Interviewer: The target is a STAS domain-containing protein from Chloroflexota.

Target sequence: MGIEITIEQLNENVAVMRIKGAIDASNFIEVVDRARETYNNPARNLILDLSEVPSLSTTGQVAIHKIALIYSGVPQEVEANENPDFTHSSNARKHVKLLNPQPDVDKALEKAGLKLFFKVFTDLESAVGSF

Starting minibinder: SEERKKIAEKLIELEDLAKKVRDAYIEEGGPNSETYKKLKKEFLEKAKKSLKEFKKAFSESDLKLIYYYIVKGELKKLQ

Folding the sequences together gives this model.
């Protein structure tokens, strides 16, 4: 449960969500809720700073996926299909970026196919400039 | 908080069990392993029992995503 989340509004268009601690089943809902709360309040774009996230469980991957969907601007879909929605990746890539994932987290994101939604940066200025 | 803690514990159990199923498949002879078959049955039963509680805590779309990642993240490497 020992996760720390801070939000910094860099300007009216870009917010940074900094996460300290492992993202897992005990806290992933809080991670999603904070991102949803930040969306368009006022910033439309999000940088997700993963530099202090040592690990990402499968439910942590759910959180990352939900953040992508929120920032893609997609309305909540009512679907009867068996698979989650990956079709809005281009919209997500425009509005959400990852910063400094540690090697284990980076590998987890790649294996999950989540890098479809996110470009990864290693410095904040480059991430901000990508919007 | 007490409800979130209980839900988190059940999710951790499912994650751990899915991991055991994947490990048994990889390490103990794939689909013919009795350990794999037993653990897979246990996982499916526990996932089904937990579904009723999870429906109270999560939207249908969120729950599909949760189960998708628990299964795919722990079992996909069997391909």
């Amino acid at each position: 449960m020992g996760i720390e989340i801070t939000i910094e509004q860099l300007n009216e268009n870009v917010a940074v969500m900094r996460i300290k601690g492992a993202i897992d089943a005990s806290n992933f809902i809080e991670v999603v809720d904070r991102a949803r709360e930040t969306y368009n309040n006022p910033a439309r774009n999000l940088i997700l700073d993963l530099s202090e996230v040592p690990s990402l469980s499968t439910t942590g991957q759910v959180a990352i996926h939900k953040i992508a969907l929120i920032y893609s601007g997609v309305p909540q879909e009512v679907e009867a299909n068996e698979n989650p929605d990956f079709t809005h990746s281009s919209n997500a890539r425009k509005h959400v970026k990852l910063l400094n994932p540690q090697p284990d987290v980076d590998k987890a994101l790649e294996k999950a196919g989540l890098k479809l939604f996110f470009k990864v940066f290693t410095d904040l200025e480059s991430a901000v400039g990508s919007f | 908080s007490e409800e979130r803690k209980k839900i988190a514990e059940k999710l951790i159990e499912l994650e751990d069990l899915a991991k055991k199923v994947r490990d048994a498949y990889i390490e103990e002879g794939g689909p013919n392993s009795e350990t794999y078959k037993k653990l897979k049955k246990e996982f499916l039963e526990k996932a089904k029992k937990s579904l009723k509680e999870f429906k109270k805590a999560f939207s249908e779309s969120d729950l599909k995503l949760i189960y998708y990642y628990i299964v795919k993240g722990e079992l996909k490497k069997l391909q």

Designer: Every structure and effect on binding here is a computed prediction, not a measurement.

Interviewer: How does I12V+E15K fare?

Designer: Predicted affinity falls sharply, with no reliable pose. In the binder's first helix, I12 lies against target A25, and E15 hydrogen-bonds to target T58 and T59, including T59's backbone. Lysine cannot accept those bonds, a likely problem, though the shorter valine may contribute.

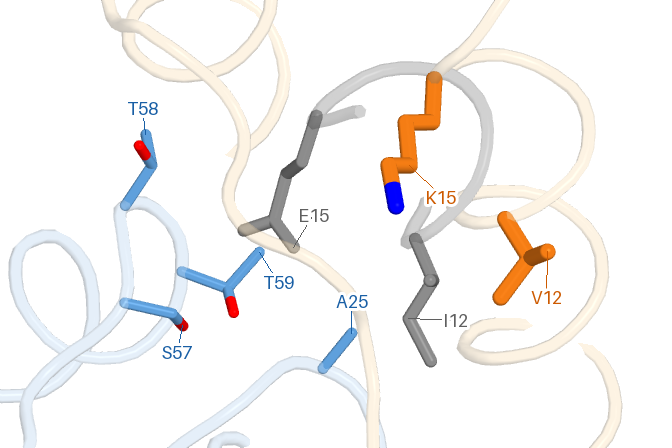
I12V+E15K near target A25 and S57 to T59, with old side chains gray, new ones orange and target residues blue. In every panel, a dashed line is a polar contact in that particular model; a bond that most other predictions lack is treated as absent in the text.

Interviewer: What about L11A+E15Y?

Designer: It ranks far below the start and cannot be docked convincingly. Alanine removes most of the first-helix side chain touching target F28, while tyrosine replaces E15's carboxylate with a bulky ring. Either could be responsible.

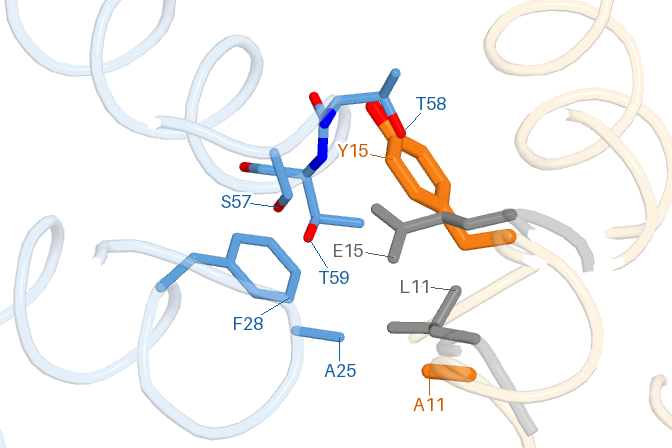
L11A+E15Y overlaid on the earlier pose, near target A25, F28, T58 and T59.

Interviewer: And K64Q+I70L, in the third helix?

Designer: Predicted affinity rises, making this the current lead. Binder K64 bonds to the backbone of target N81; glutamine instead bonds to N83's backbone and rests against N83 and P84, perhaps fitting that loop more closely. Binder position 70 only grazes target T58 with either side chain.

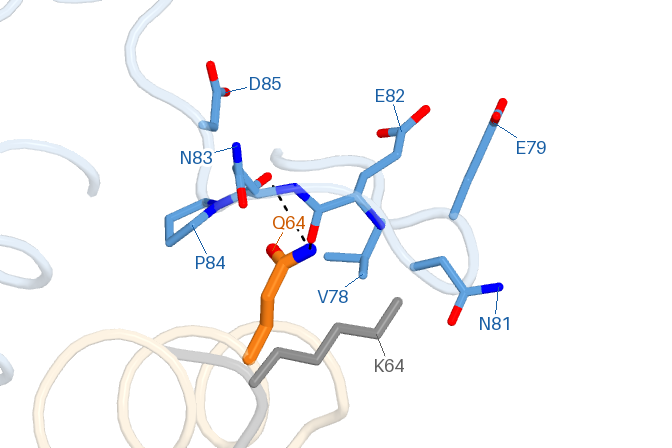
K64Q beside the target loop containing N81, N83 and P84.

Interviewer: What does E15I+F58I do?

Designer: It ranks much lower than the current lead. Isoleucine cannot make E15's hydrogen bonds to target S57, T58 and T59, and merely brushes T59. In a binder loop, I58 keeps the phenylalanine's contact with target I29 but loses F28. Binder R4's salt bridge to target D33 also disappears.

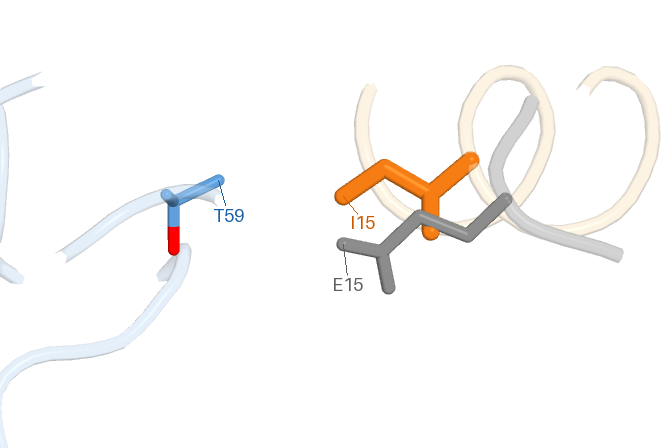
E15I beside target T59, with the old binder overlaid on the new pose.

Interviewer: Take E13K+I66E+Y69F.

Designer: Predicted affinity drops steeply, leaving the pose uncertain. Binder E13 has no consistent target contact, but in the third helix, I66 touches target V62 and Y69 hydrogen-bonds to target H65. Putting a charge against valine and removing the tyrosine hydroxyl could both be costly.

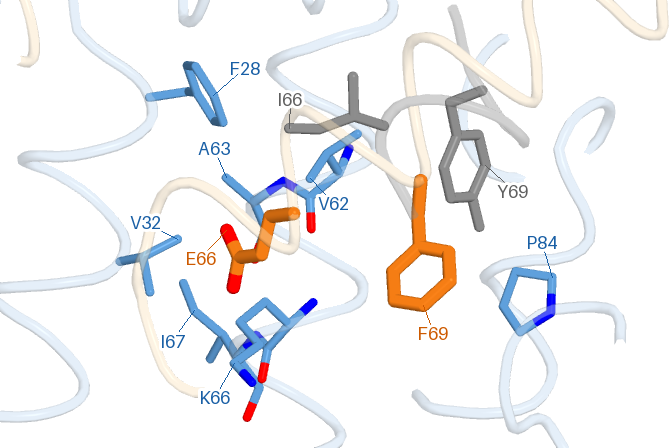
I66E+Y69F overlaid on the earlier pose, near target F28, V62 and K66.

Interviewer: How about I12D+E60K?

Designer: This candidate ranks lower. Before and after, binder position 12 skims target A25, and position 60, in the third helix, skims target V78. Binder E15 loses a hydrogen bond to target T59 but gains one to T58's backbone, so the effect may be indirect.

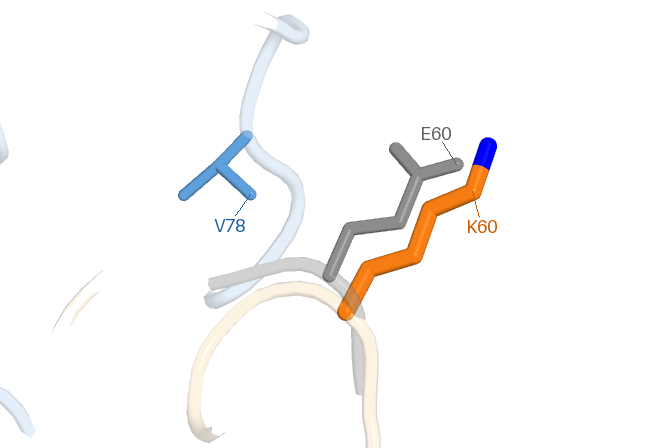
E60K beside target V78.

Interviewer: Where does E60P+G73L+E74Q land?

Designer: It ranks higher and becomes the current lead. Along the binder's third helix, P60 settles against target V78, and L73 reaches target A112 where glycine made no steady contact. Q74 touches target T58 less than glutamate did, while binder L70 now leans on it. The added nonpolar contact plausibly helps, though no substitution is isolated.

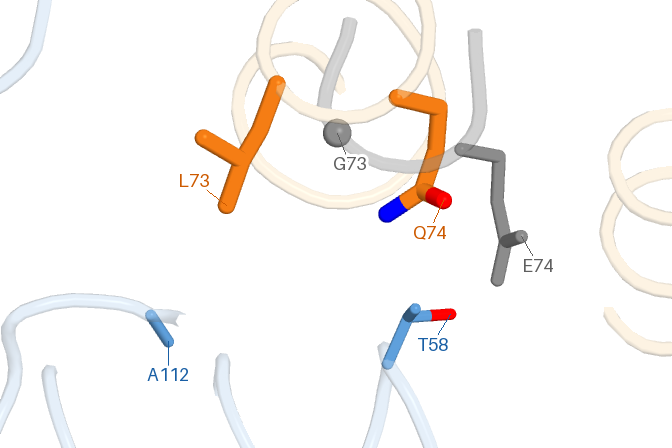
G73L+E74Q near target A112 and T58.

Interviewer: What happens with E15M+L70F?

Designer: Predicted affinity falls a long way, and no dependable pose emerges. Methionine lacks E15's carboxylate for bonding to target S57, T58 and T59. Binder L70 sits against those same threonines, where phenylalanine may be too large.

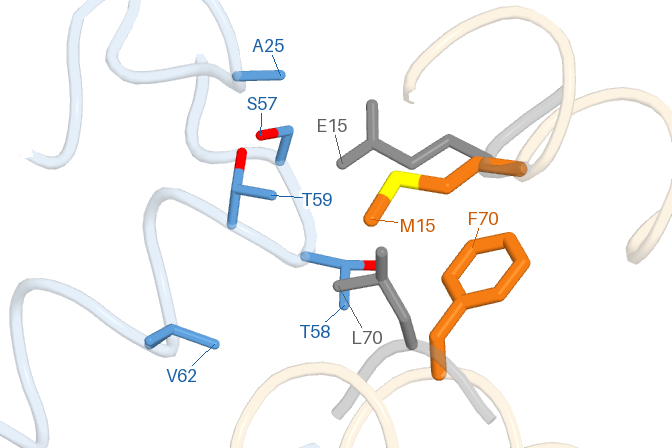
E15M+L70F near target S57, T58, T59 and V62.

Interviewer: And D16N+Y69V+K77L?

Designer: It ranks far lower, without a trustworthy placement. Binder D16 makes no steady contact and K77 only grazes target K111, which makes Y69V the main suspect. The tyrosine touches target Q61, V62, H65 and L114, and valine has neither its reach nor its hydroxyl.

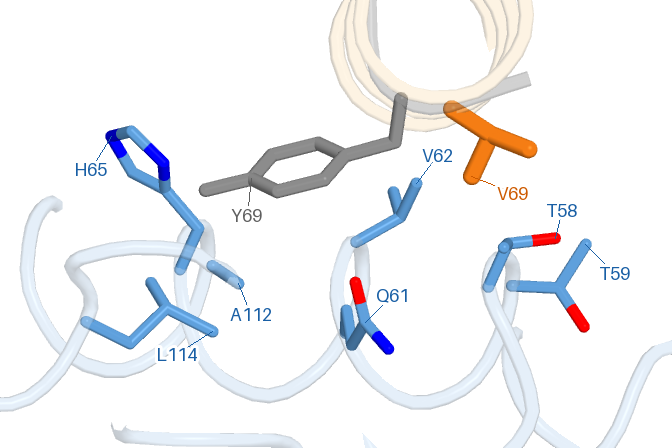
Y69V overlaid on the earlier pose, near target Q61, V62, H65 and L114.

Interviewer: What comes of V21I+P60F?

Designer: A large fall in predicted affinity. Binder position 21, in the first helix, stays clear of the target. F60 gives up proline's contact with target V78 and just brushes A80, while binder E15 loses its bond to target T58. These changes only partly explain so large a drop.

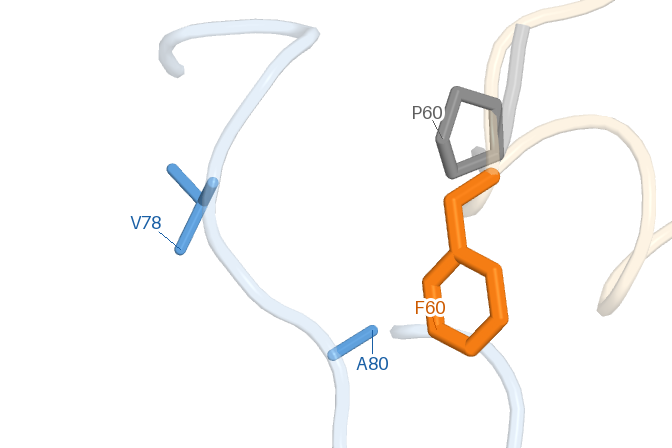
P60F near target V78 and A80.

Interviewer: Consider E15M+Y69F+L73I.

Designer: It ranks far beneath the current lead, with its pose unresolved. The binder loses the groups that hydrogen-bond to target S57, T58, T59 and H65, and isoleucine reshapes the side chain facing target A112. Nonpolar replacements probably cannot satisfy those polar partners.

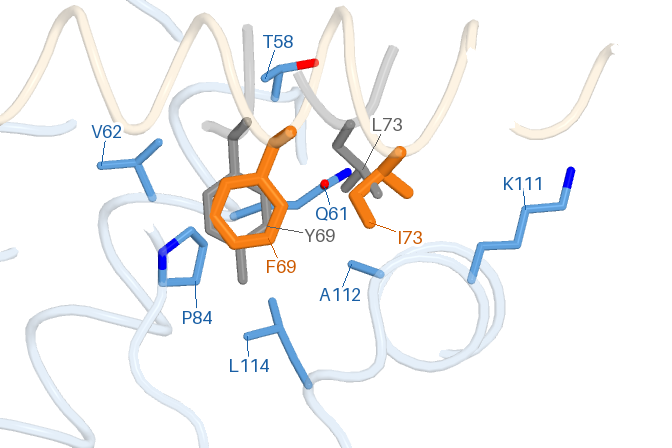
Y69F+L73I near target Q61, V62, A112 and L114.

Interviewer: How does I66D+Y68W compare?

Designer: Predicted affinity is much lower, and the docking is unreliable. As with glutamate, aspartate at binder position 66 would put an acid against nonpolar target V62. Neighbouring binder Y68 lies along target N83, P84 and F86, where tryptophan might not fit.

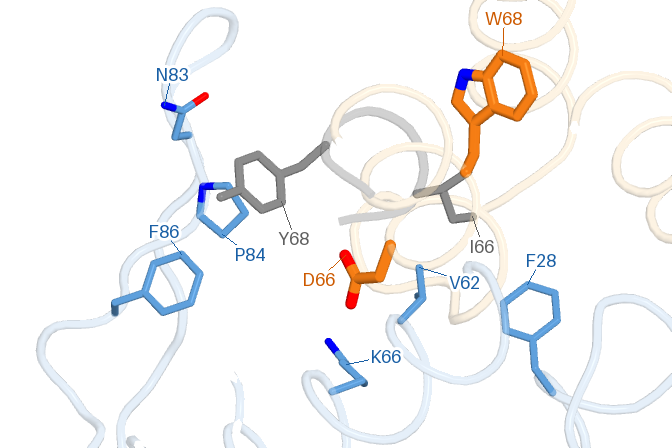
I66D+Y68W overlaid on the earlier pose, near target V62, N83, P84 and F86.

Interviewer: What about A8M+L11H?

Designer: That ranks far lower, with no credible pose. In the binder's first helix, A8 skims target A25 and S26, and L11 nestles among target A25, F28 and T59. Methionine may crowd its spot, and polar histidine may be a poor substitute for leucine.

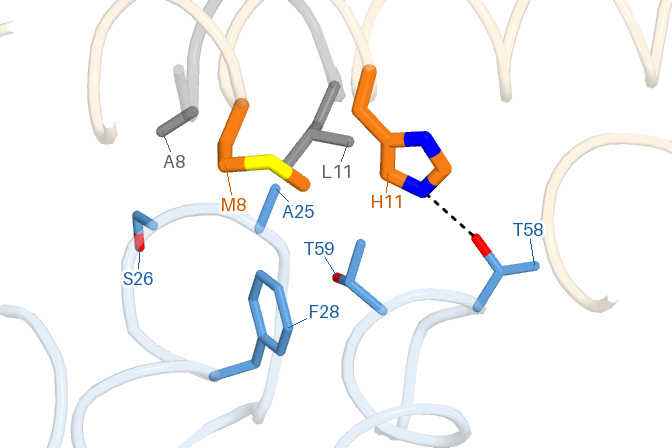
A8M+L11H near target A25, S26, F28 and T59.

Interviewer: And L14I+K19A?

Designer: Predicted affinity rises, so this becomes the current lead. Neither first-helix position contacts the target steadily, before or after. Binder I12 sits more closely against target A25, perhaps through a small adjustment of the helix, but the contacts offer no firm explanation.

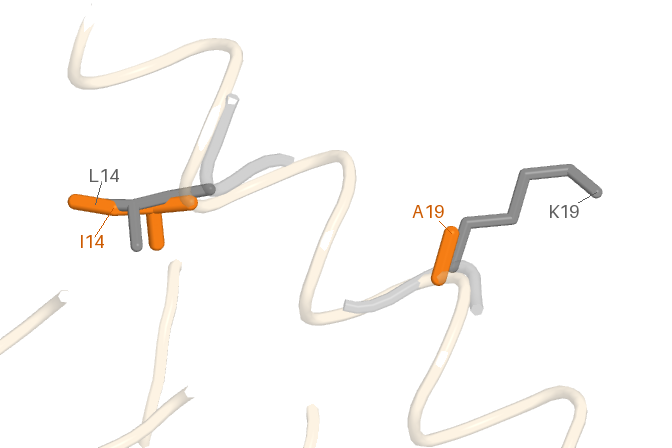
L14I+K19A, with no target residue close enough to draw.

Interviewer: What does E15T+L65W give?

Designer: A much lower rank. In the binder's third helix, W65 keeps leucine's contacts with target H65, K66 and P84, adds V62, L69 and V78, and bonds to Q76's backbone. But binder T15 only grazes target T58, without glutamate's hydrogen bonds, and binder R4 and L11 lose contacts with target I29, D33 and F28. Extra contact at one helix apparently cannot offset losses at the other.

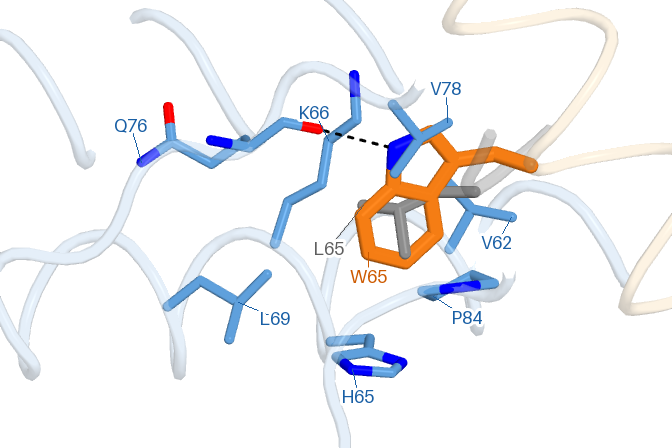
L65W among target V62, H65, K66, L69, Q76, V78 and P84.

Interviewer: How does A8N+E15D+F58R do?

Designer: Predicted affinity plunges, and the pose is in doubt. Aspartate keeps E15's charge but may be too short to reach target T58 and T59. The binder also turns polar at position 8, against target A25, and charged at 58, against target F28 and I29, so the cause is unclear.

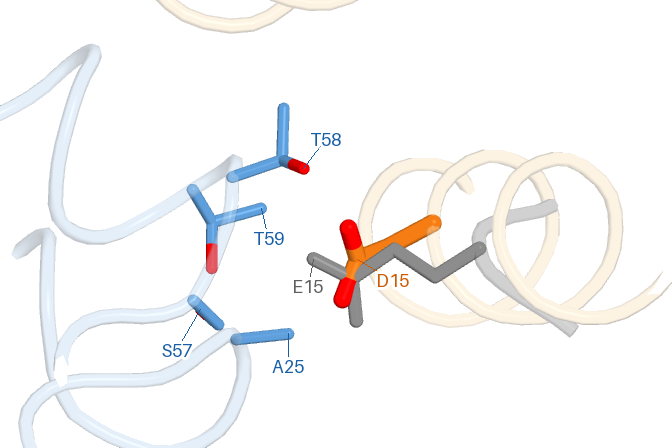
E15D near target A25, S57, T58 and T59.

Interviewer: And S61D+Q64K+K72I, all in the third helix?

Designer: This ranks far below the current lead. Binder K64 gains a salt bridge to target E79 and a bond to N81's backbone, but loses glutamine's bonds to the backbones of E82 and N83. Binder I72 cannot keep lysine's bonds to target N81 and N83, and binder D61 brushes acidic target E77 and E79. Lost hydrogen bonds and charge repulsion may outweigh the salt bridge.

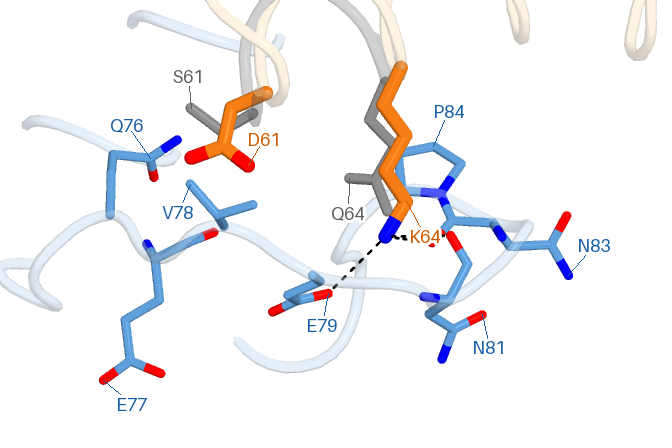
S61D+Q64K near target E77, E79, N81 and N83.

Interviewer: What about P60W+Y68L?

Designer: Predicted affinity falls heavily. Binder W60 loses proline's light touch on target V78, and L68 retains target P84 but not N83 or F86. The pose shifts, breaking binder R4's salt bridge and L11's contact with target F28. The tyrosine ring may help hold the binder in register.

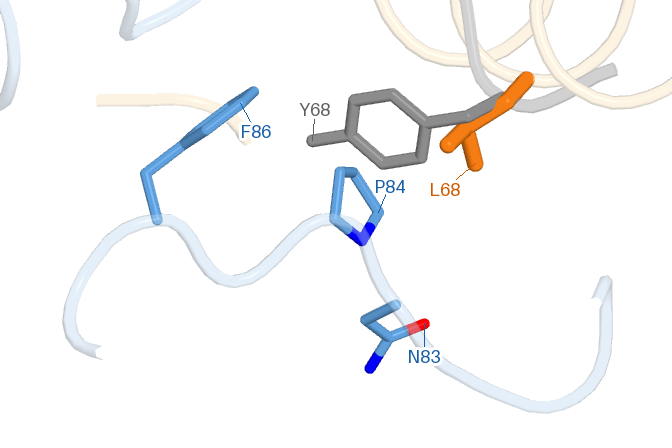
Y68L near target N83, P84 and F86.

Interviewer: Which design is best overall?

Designer: The one carrying L14I+K19A+E60P+K64Q+I70L+G73L+E74Q. It ranks far above the start, with a confidently predicted interface.

Its sequence: SEERKKIAEKLIEIEDLAAKVRDAYIEEGGPNSETYKKLKKEFLEKAKKSLKEFKKAFSPSDLQLIYYYLVKLQLKKLQ

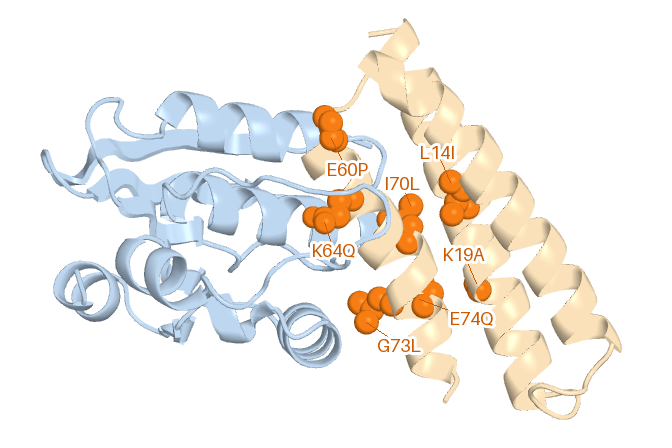
The final complex, with the target pale blue, the binder pale orange and side chains differing from the start as orange spheres.

Interviewer: What does this target want from a binder?

Designer: The predictions favor hydrogen-bonding anchors surrounded by well-fitted nonpolar side chains, although substitutions always come in groups, so individual roles are inferred. Binder E15 serves target T58 and T59, and Y69 serves target H65; every candidate replacing either ranks far lower. The target loop from N81 to F86 suits binder Q64 and K72 for hydrogen bonds and Y68 for its ring. Binder R4 and D62 supply salt bridges to target D33 and K66.

Among nonpolar contacts, the predictions favor binder A8, L11, I12 and F58 against target A25, F28 and I29. They also favor binder L65 by target H65 and P84, I66 by V62, L70 by the threonines and L73 by A112. Avoid acids at binder position 66, polar or charged residues on the F28 patch, large aromatics at binder position 60, and new contacts gained at the expense of the anchors.